The target is a DNA-binding transcriptional regulator of the MarR family from Eubacteriales.

Target sequence: MLNSFDILINGHQFKKLYEREYDWVMKKYNLKKIEIEILYFISQCGEHNTAKDIAQIQYISKAHISNSIEDLSHKKYISVIGDSTDRRYMHLNVTESASPVIEDIEKVREHLLDILFHNITEEESELMIRISKKIVDNISEELK

Starting nanobody, numbered sequentially along the chain: EVQLVESGGGLVQAGGSLRLSCVASGITIRYKSFAWYRQPPGNERDWVATIPVFFSMYADSVKGRFTVSRDNAKNTLYLQMNSLEPEDTATYYCWDNRNKIWGQGTLVTVSS

Predicted complex (target, then binder):
């Protein structure tokens, strides 16, 4: 019998739930999962949101980030800000046209979190967050 | 109406510590993202940290010294500031990313 930790680690059930809950947003705005994640991240970080920062924080390949930034920019959901000719130091901001998209992403995110954290206490949630960060850090260190 | 009210600022000697609070009203903070910014005297507002649901993010200048947290039951966000330096002197603001609302700010002065 698989224990609950094995099920969580494999991520299949979470991926299925995630895709089910975000499907209507992806269809409504013609966005890929990775583009939703990057757009949400940019909306949260204010002016500290260069492509380098996204790659370091999101643990996403540089190629996927570059393609997603190009697509989001083409759709007018993000803009590049700055005078630099060096793309690594150009800042990314969400546009006004992205506001409805971000609102819908936030609704789905809140609902998904309500599902995941049902019957989980604040103390349990805080502990899980600390443990999850340690696991992510161990993985990141090993993949250096 | 959504309001954010910061408190806990004051005068502290270099090397000291302060904890700032941001009490939200008109919105619950659970599952929502907030940020701390600071405005040094005569300068623009700078990002300090983001308090997402799971993982906190920090500006390089404060990593290891500042810690963010939240208390959902009290609807309150915190900024714990340790090893303070004179360069940390600023008015500190909390920021609601979704509603685009600033708090009124709390002044932190770090003396040499």
């Amino acid at each position: 019998m698989l224990n609950s930790f094995d099920i969580l680690i494999n991520g299949h059930q979470f991926k299925k739930l995630y895709e089910r809950e975000y499907d209507w947003v992806m269809k409504k705005y013609n966005l890929k999962k990775i583009e939703i994640e990057i757009l949400y991240f940019i909306s949260q970080c204010g002016e500290h949101n260069t492509a380098k920062d996204i790659a370091q924080i999101q643990y996403i390949s540089k190629a996927h980030i570059s393609n997603s930034i190009e697509d989001l920019s083409h759709k007018k959901y993000i803009s590049v800000i700055g005078d630099s000719t060096d793309r690594r130091y150009m800042h990314l901001n969400v546009t006004e046209s992205a506001s409805p998209v971000i609102e819908d992403i936030e609704k789905v995110r809140e609902h998904l979190l309500d599902i995941l954290f049902h019957n989980i206490t604040e103390e349990e949630s805080e502990l899980m967050i600390r443990i999850s960060k340690k696991i992510v850090d161990n993985i990141s260190e090993e993949l250096k | 109406e959504v309001q954010l009210v910061e408190s806990g600022g004051g005068l502290v000697q270099a090397g000291g510590s302060l904890r700032l609070s941001c009490v939200a009203s008109g919105i619950t903070i659970r599952y929502k993202s907030f940020a701390w910014y600071r405005q040094p005297p005569g300068n623009e507002r700078d990002w300090v940290a983001t308090i997402p649901v799971f993982f906190s993010m920090y500006a390089d200048s404060v990593k290891g010294r500042f810690t963010v947290s939240r208390d959902n039951a009290k609807n309150t966000l915190y900024l714990q500031m340790n090893s303070l330096e004179p360069e940390d002197t600023a008015t500190y603001y909390c920021w609601d990313n979704r509603n685009k609302i600033w708090g009124q700010g709390t002044l932190v002065t770090v003396s040499s």

All structures and outcomes here are computed predictions, and none has been measured.

## Trial 1: positions 55 and 97

In F55W+N97F, the binder's Phe55 (CDR2) starts with no stable target contact, and Asn97 (CDR3) only grazes the target's Ser43 and Gln44. The variant ranks higher and becomes the current lead. Phe97 rests against Gln44, while Trp55 just reaches the target's Arg109. Added aromatic surface may help, though neither swap is tested alone.

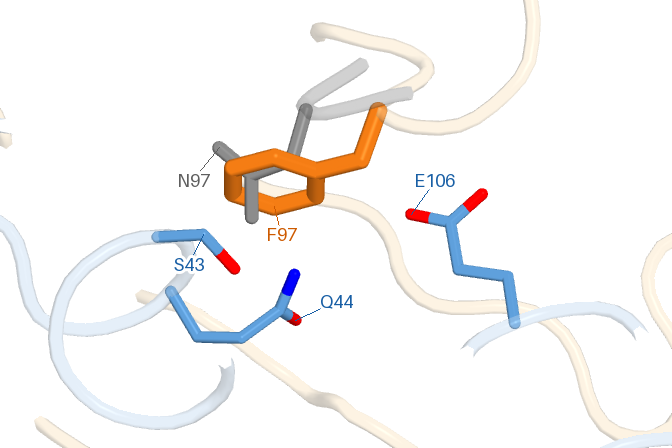
N97F beside target Ser43, Gln44 and Glu106, with the old side chain gray, the new one orange and the target blue. The close-ups each come from a single predicted structure, whose polar contacts are dashed; some don't hold up in repeat predictions, and the text doesn't count them.

## Trial 2: positions 55 and 57

W55R+M57Q replaces that tryptophan and CDR2's Met57, which lies against the target's Phe41, Gln44 and Cys45. The pair ranks far lower, with no reliable binding mode predicted. Glutamine may suit this partly nonpolar patch poorly, and Arg55 could repel the target's Arg109.

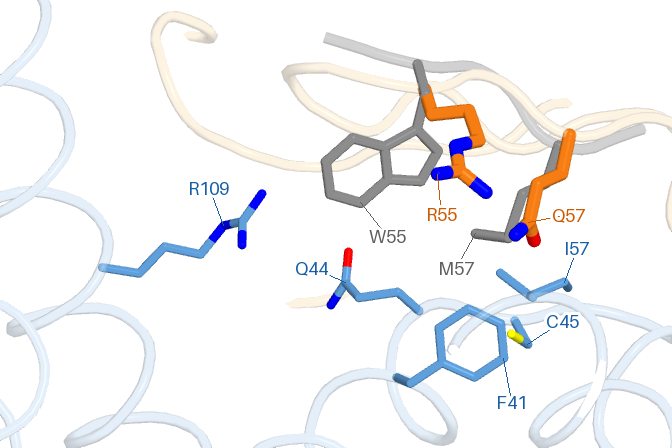
W55R+M57Q with target Phe41, Gln44, Cys45, Ile57 and Arg109.

## Trial 3: positions 33 and 97

S33A+F97W alters the binder's hold on target Gln44, which hydrogen-bonds with Ser33 (CDR1) and touches Phe97. This design ranks far below the current lead and cannot be placed with confidence. Alanine lacks the bonding hydroxyl, and tryptophan may be too bulky.

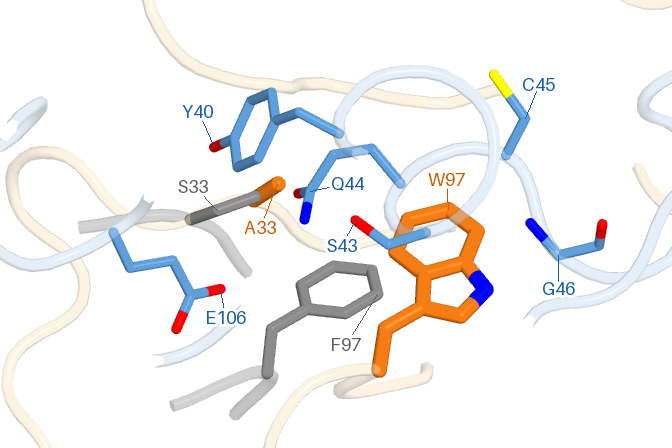
S33A+F97W near target Tyr40, Ser43, Gln44 and Glu106.

## Trial 4: positions 54 and 59

F54R+A59I changes CDR2's Phe54, seated against the target's Leu113, Phe117 and Ile129, and Ala59, which brushes target Glu47 and His48. The ranking is far lower, and the predicted docking is uncertain. A charge in the hydrophobic patch is the likelier cause, although Ile59 may contribute.

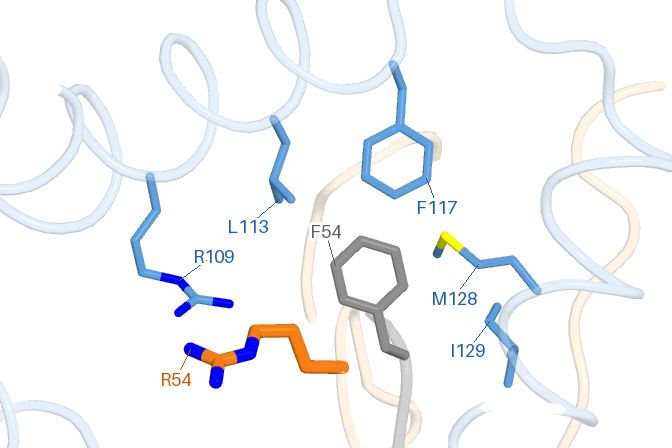
F54R, laid onto the earlier design's pose, among target Leu113, Phe117 and Ile129.

## Trial 5: positions 31 and 50

Before Y31S+T50D, CDR1's Tyr31 covers the target's Leu113, Asp114 and Phe117, and CDR2's Thr50 touches target Gln44 and hydrogen-bonds to its backbone. The variant ranks far lower, without a dependable model of the complex. Serine gives up the ring's broad surface, and aspartate may be costly to bury.

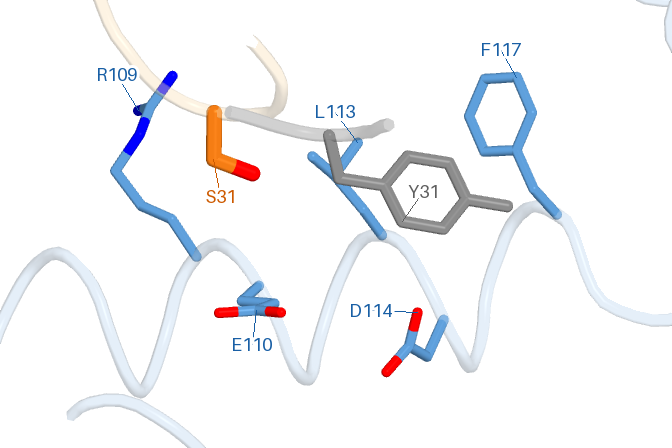
Y31S beside target Leu113, Asp114 and Phe117.

## Trial 6: positions 52 and 59

P52Q+A59R replaces lightly engaged CDR2 residues: Pro52, near the target's Gln44 and Arg109, and Ala59, near its Glu47 and His48. Ranking higher, this design takes over as the current lead. Gln52 hydrogen-bonds to target Tyr40, Gln44 and Arg109, and Arg59 leans on His48. The gain plausibly comes from polar bonds that proline's side chain cannot make.

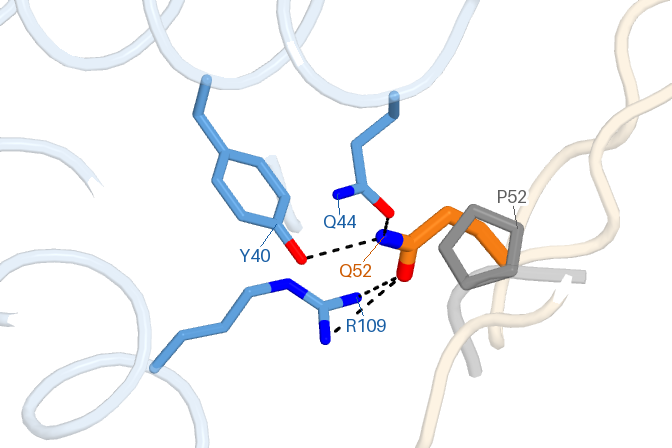
P52Q with target Tyr40, Gln44 and Arg109.

## Trial 7: positions 52 and 97

Q52G+F97R replaces that hydrogen-bonding glutamine and the ring lying on target Gln44. The result ranks lower. Gly52 keeps no lasting contact, while Arg97 touches the target's Ser43 and bonds to its backbone. That probably fails to repay the lost interactions.

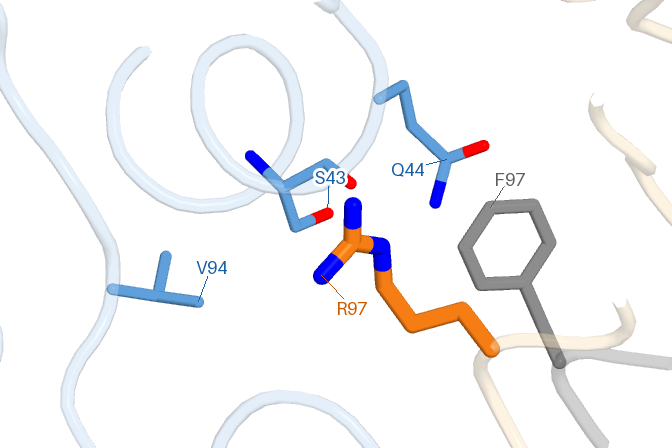
F97R near target Ser43, Gln44 and Val94.

## Trial 8: positions 52 and 59

Q52F+R59T again replaces Gln52, the partner of target Tyr40, Gln44 and Arg109, along with Arg59, which touches target His48. It ranks far lower. Phe52 meets the target's Gln44 and Cys45 without hydrogen bonds, Thr59 loses contact, and the binder's Trp47 leaves target Cys45 and Gly46. A large nonpolar ring seems ill suited to this polar site.

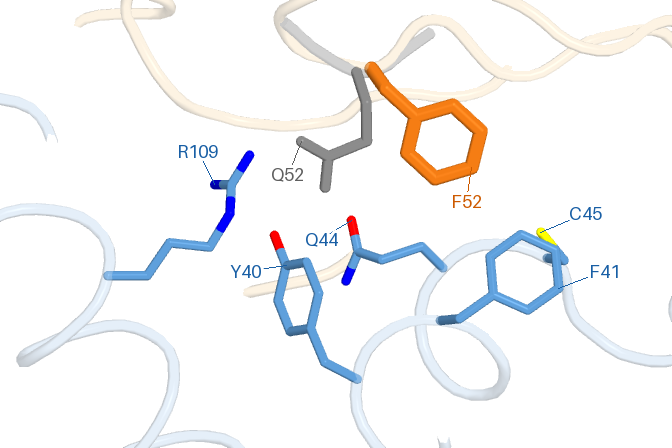
Q52F among target Tyr40, Phe41, Gln44, Cys45 and Arg109.

## Trial 9: positions 54 and 97

In the current lead, Phe54 contacts the target's Leu2, Phe5, Leu113 and Ile129, and Phe97 its Gln44. With F54H+F97Y, the design ranks far lower. His54 trades the hydrophobic patch for a hydrogen bond to target Ser4, while Tyr97 stays on Gln44 and bonds to its backbone. Lost nonpolar contact is the more likely problem.

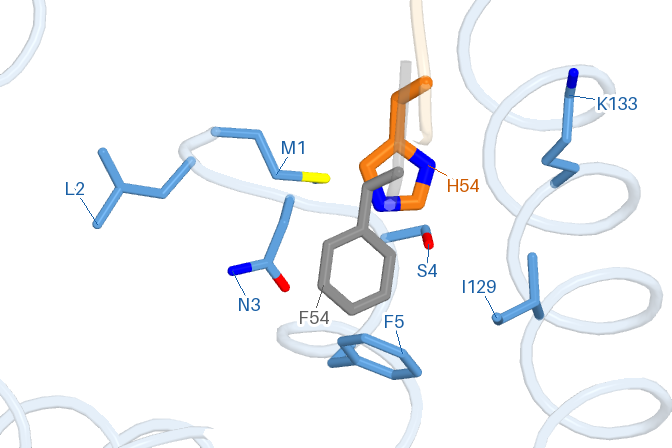
F54H near target Leu2, Ser4, Phe5 and Ile129.

## Trial 10: positions 30 and 33

R30K+S33E changes CDR1's Arg30, which touches target Glu122 and bonds to the Ile120 backbone, and Ser33, which bonds to target Gln44. The pair ranks lower. Lys30 forms a salt bridge with Glu122 but loses the backbone bond. Glu33 pairs with the target's Arg109 and bonds to Tyr40, which the binder's Gln52 releases, so the two side chains may compete.

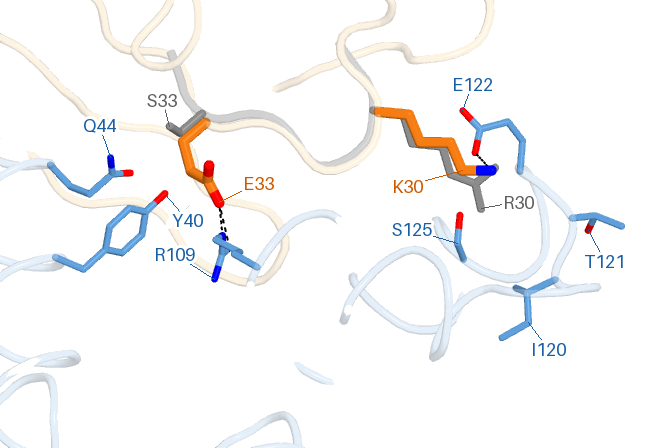
R30K+S33E with target Tyr40, Gln44, Arg109, Ile120 and Glu122.

## Trial 11: positions 97 and 98

F97R+R98E replaces CDR3's Phe97, on target Gln44, and Arg98, which touches target Glu106 and forms a salt bridge with Glu110. This variant ranks below the current lead. Arg97 engages the target's Ser43 and Glu106, but Glu98 sits close to both acidic residues, where repulsion is likely.

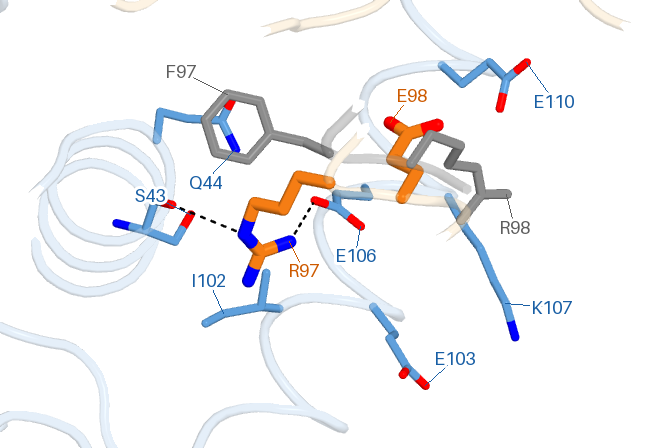
F97R+R98E near target Ser43, Gln44, Glu106 and Glu110.

## Trial 12: positions 52 and 97

Q52I+F97Y swaps the glutamine bonded to target Tyr40, Gln44 and Arg109 and the phenylalanine touching Gln44. A lower ranking follows. Ile52 contacts the target's Phe41 and Gln44 without hydrogen bonds, and Tyr97 again bonds to the Gln44 backbone. Position 52 appears to need polarity, though tyrosine may carry its own cost.

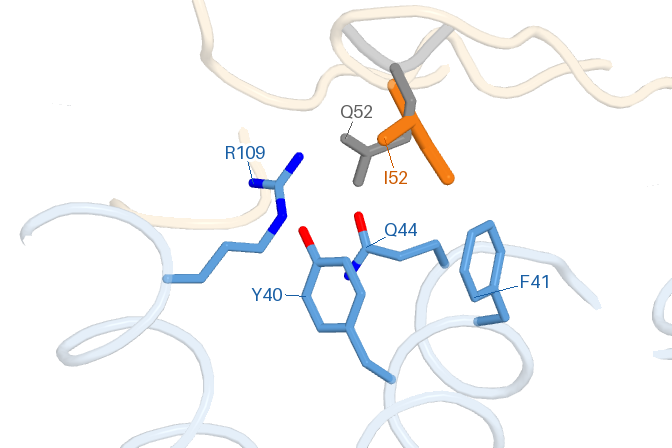
Q52I with target Tyr40, Phe41, Gln44 and Arg109.

## Trial 13: positions 32 and 59

K32R+R59A changes CDR1's Lys32, now without a persistent contact, and Arg59, which leans on target His48. The design ranks higher and is carried forward. Arg32 forms a salt bridge with the target's Glu110, plausibly aided by its broad guanidinium group. Ala59 only skims Glu47 and His48, suggesting that arginine there is dispensable.

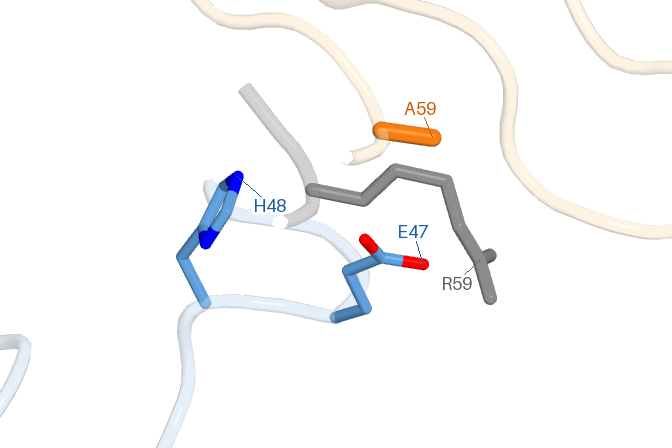
R59A beside target Glu47 and His48.

## Trial 14: positions 54 and 100

F54W+K100N replaces Phe54, against the target's Leu113, Phe117 and Ile129, and CDR3's Lys100, which grazes target Ser99. It ranks far lower. Trp54 keeps the same partners and Asn100 stays peripheral, so their contacts do not explain the drop. Crowding is possible, since the binder's Tyr31 and Trp55 lose target Asp114 and Phe41, respectively.

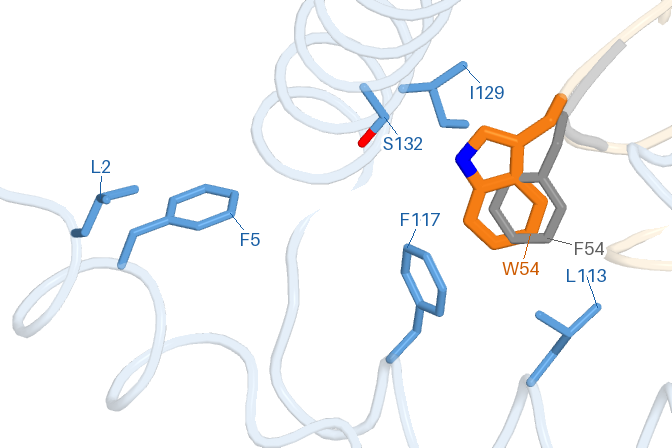
F54W among target Leu2, Phe5, Leu113, Phe117 and Ile129.

## Trial 15: positions 30 and 33

R30Y+S33F puts rings in place of Arg30, bonded to target Glu122 and the Ile120 backbone, and Ser33, bonded to target Gln44. The variant ranks far lower, and no credible docked arrangement emerges. Tyrosine cannot make the salt bridge, and phenylalanine may not fit serine's space.

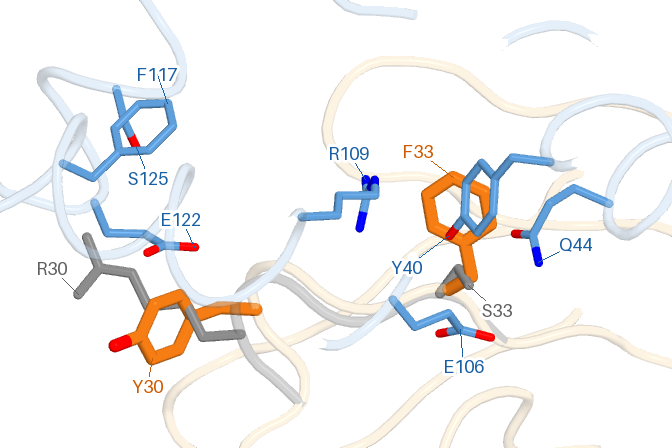
R30Y+S33F, laid onto the earlier design's pose, near target Tyr40, Gln44, Arg109 and Glu122.

## Trial 16: positions 52 and 54

Q52E+F54M changes Gln52, bonded to target Tyr40, Gln44 and Arg109, and Phe54, on target Leu113, Phe117 and Ile129. This pair ranks higher and becomes the current lead. Glu52 keeps the Tyr40 bond and forms a salt bridge with Arg109, while Met54 contacts the target's Leu2, Phe5, Phe117 and Ile129. Charge pairing and a flexible hydrophobic chain may both help.

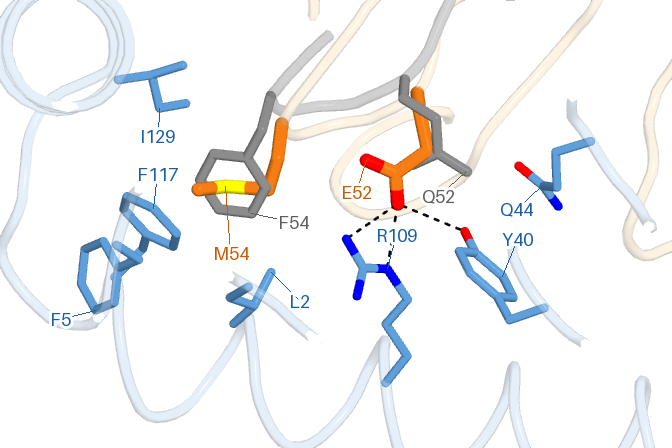
Q52E+F54M with target Leu2, Phe5, Tyr40, Arg109, Phe117 and Ile129.

## Trial 17: positions 31 and 54

Y31R+M54F replaces Tyr31, which spans the target's Glu110, Leu113, Asp114 and Phe117, and Met54, in the neighboring hydrophobic patch. The design ranks lower. Arg31 retains Leu113 and Phe117 but loses the acidic residues, while Phe54 keeps methionine's partners and adds Leu113. Losing tyrosine's coverage may explain this, but the reversal at 54 could also matter.

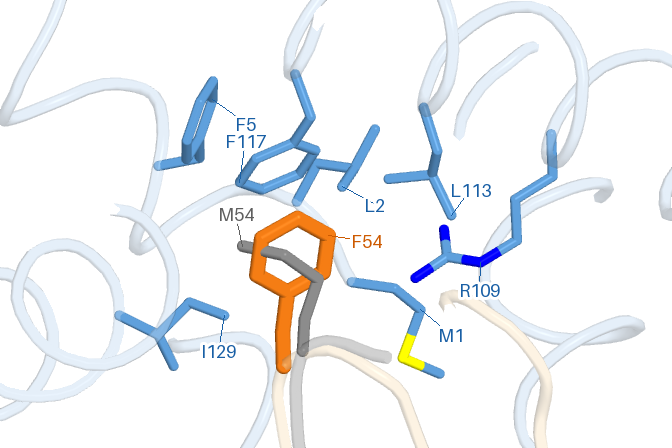
M54F among target Leu2, Phe5, Leu113, Phe117 and Ile129.

## What the predictions favor

The best design comes from trial 16. It carries K32R+P52E+F54M+F55W+N97F, ranks far higher than the start, and has a confidently predicted interface.

Final sequence: EVQLVESGGGLVQAGGSLRLSCVASGITIRYRSFAWYRQPPGNERDWVATIEVMWSMYADSVKGRFTVSRDNAKNTLYLQMNSLEPEDTATYYCWDFRNKIWGQGTLVTVSS

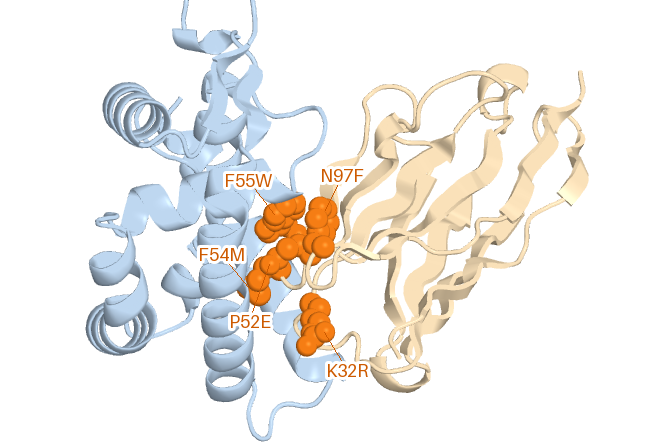
The final complex, with the target pale blue, the binder pale orange and side chains that differ from the start as orange spheres.

Because the swaps come in pairs, preferences at single positions are inferences. The predictions favor methionine or phenylalanine at binder position 54, against the target's Leu2, Phe5, Phe117 and Ile129, with Tyr31 covering target Leu113 nearby. Around target Phe41, Gln44 and Cys45, they favor the nonpolar surfaces of the binder's Trp55, Met57 and Phe97, and small hydroxyl side chains at 33 and 50 that bond to Gln44.

Polar sites call for matching partners: glutamate or glutamine at binder position 52 for target Tyr40 and Arg109, arginines at 32 and 98 for target Glu110, and Arg30 for target Glu122. The predictions argue against polar or oversized residues at 54, glycine or nonpolar residues at 52, bulk at 33, loss of the ring at 31, and an acid at 98.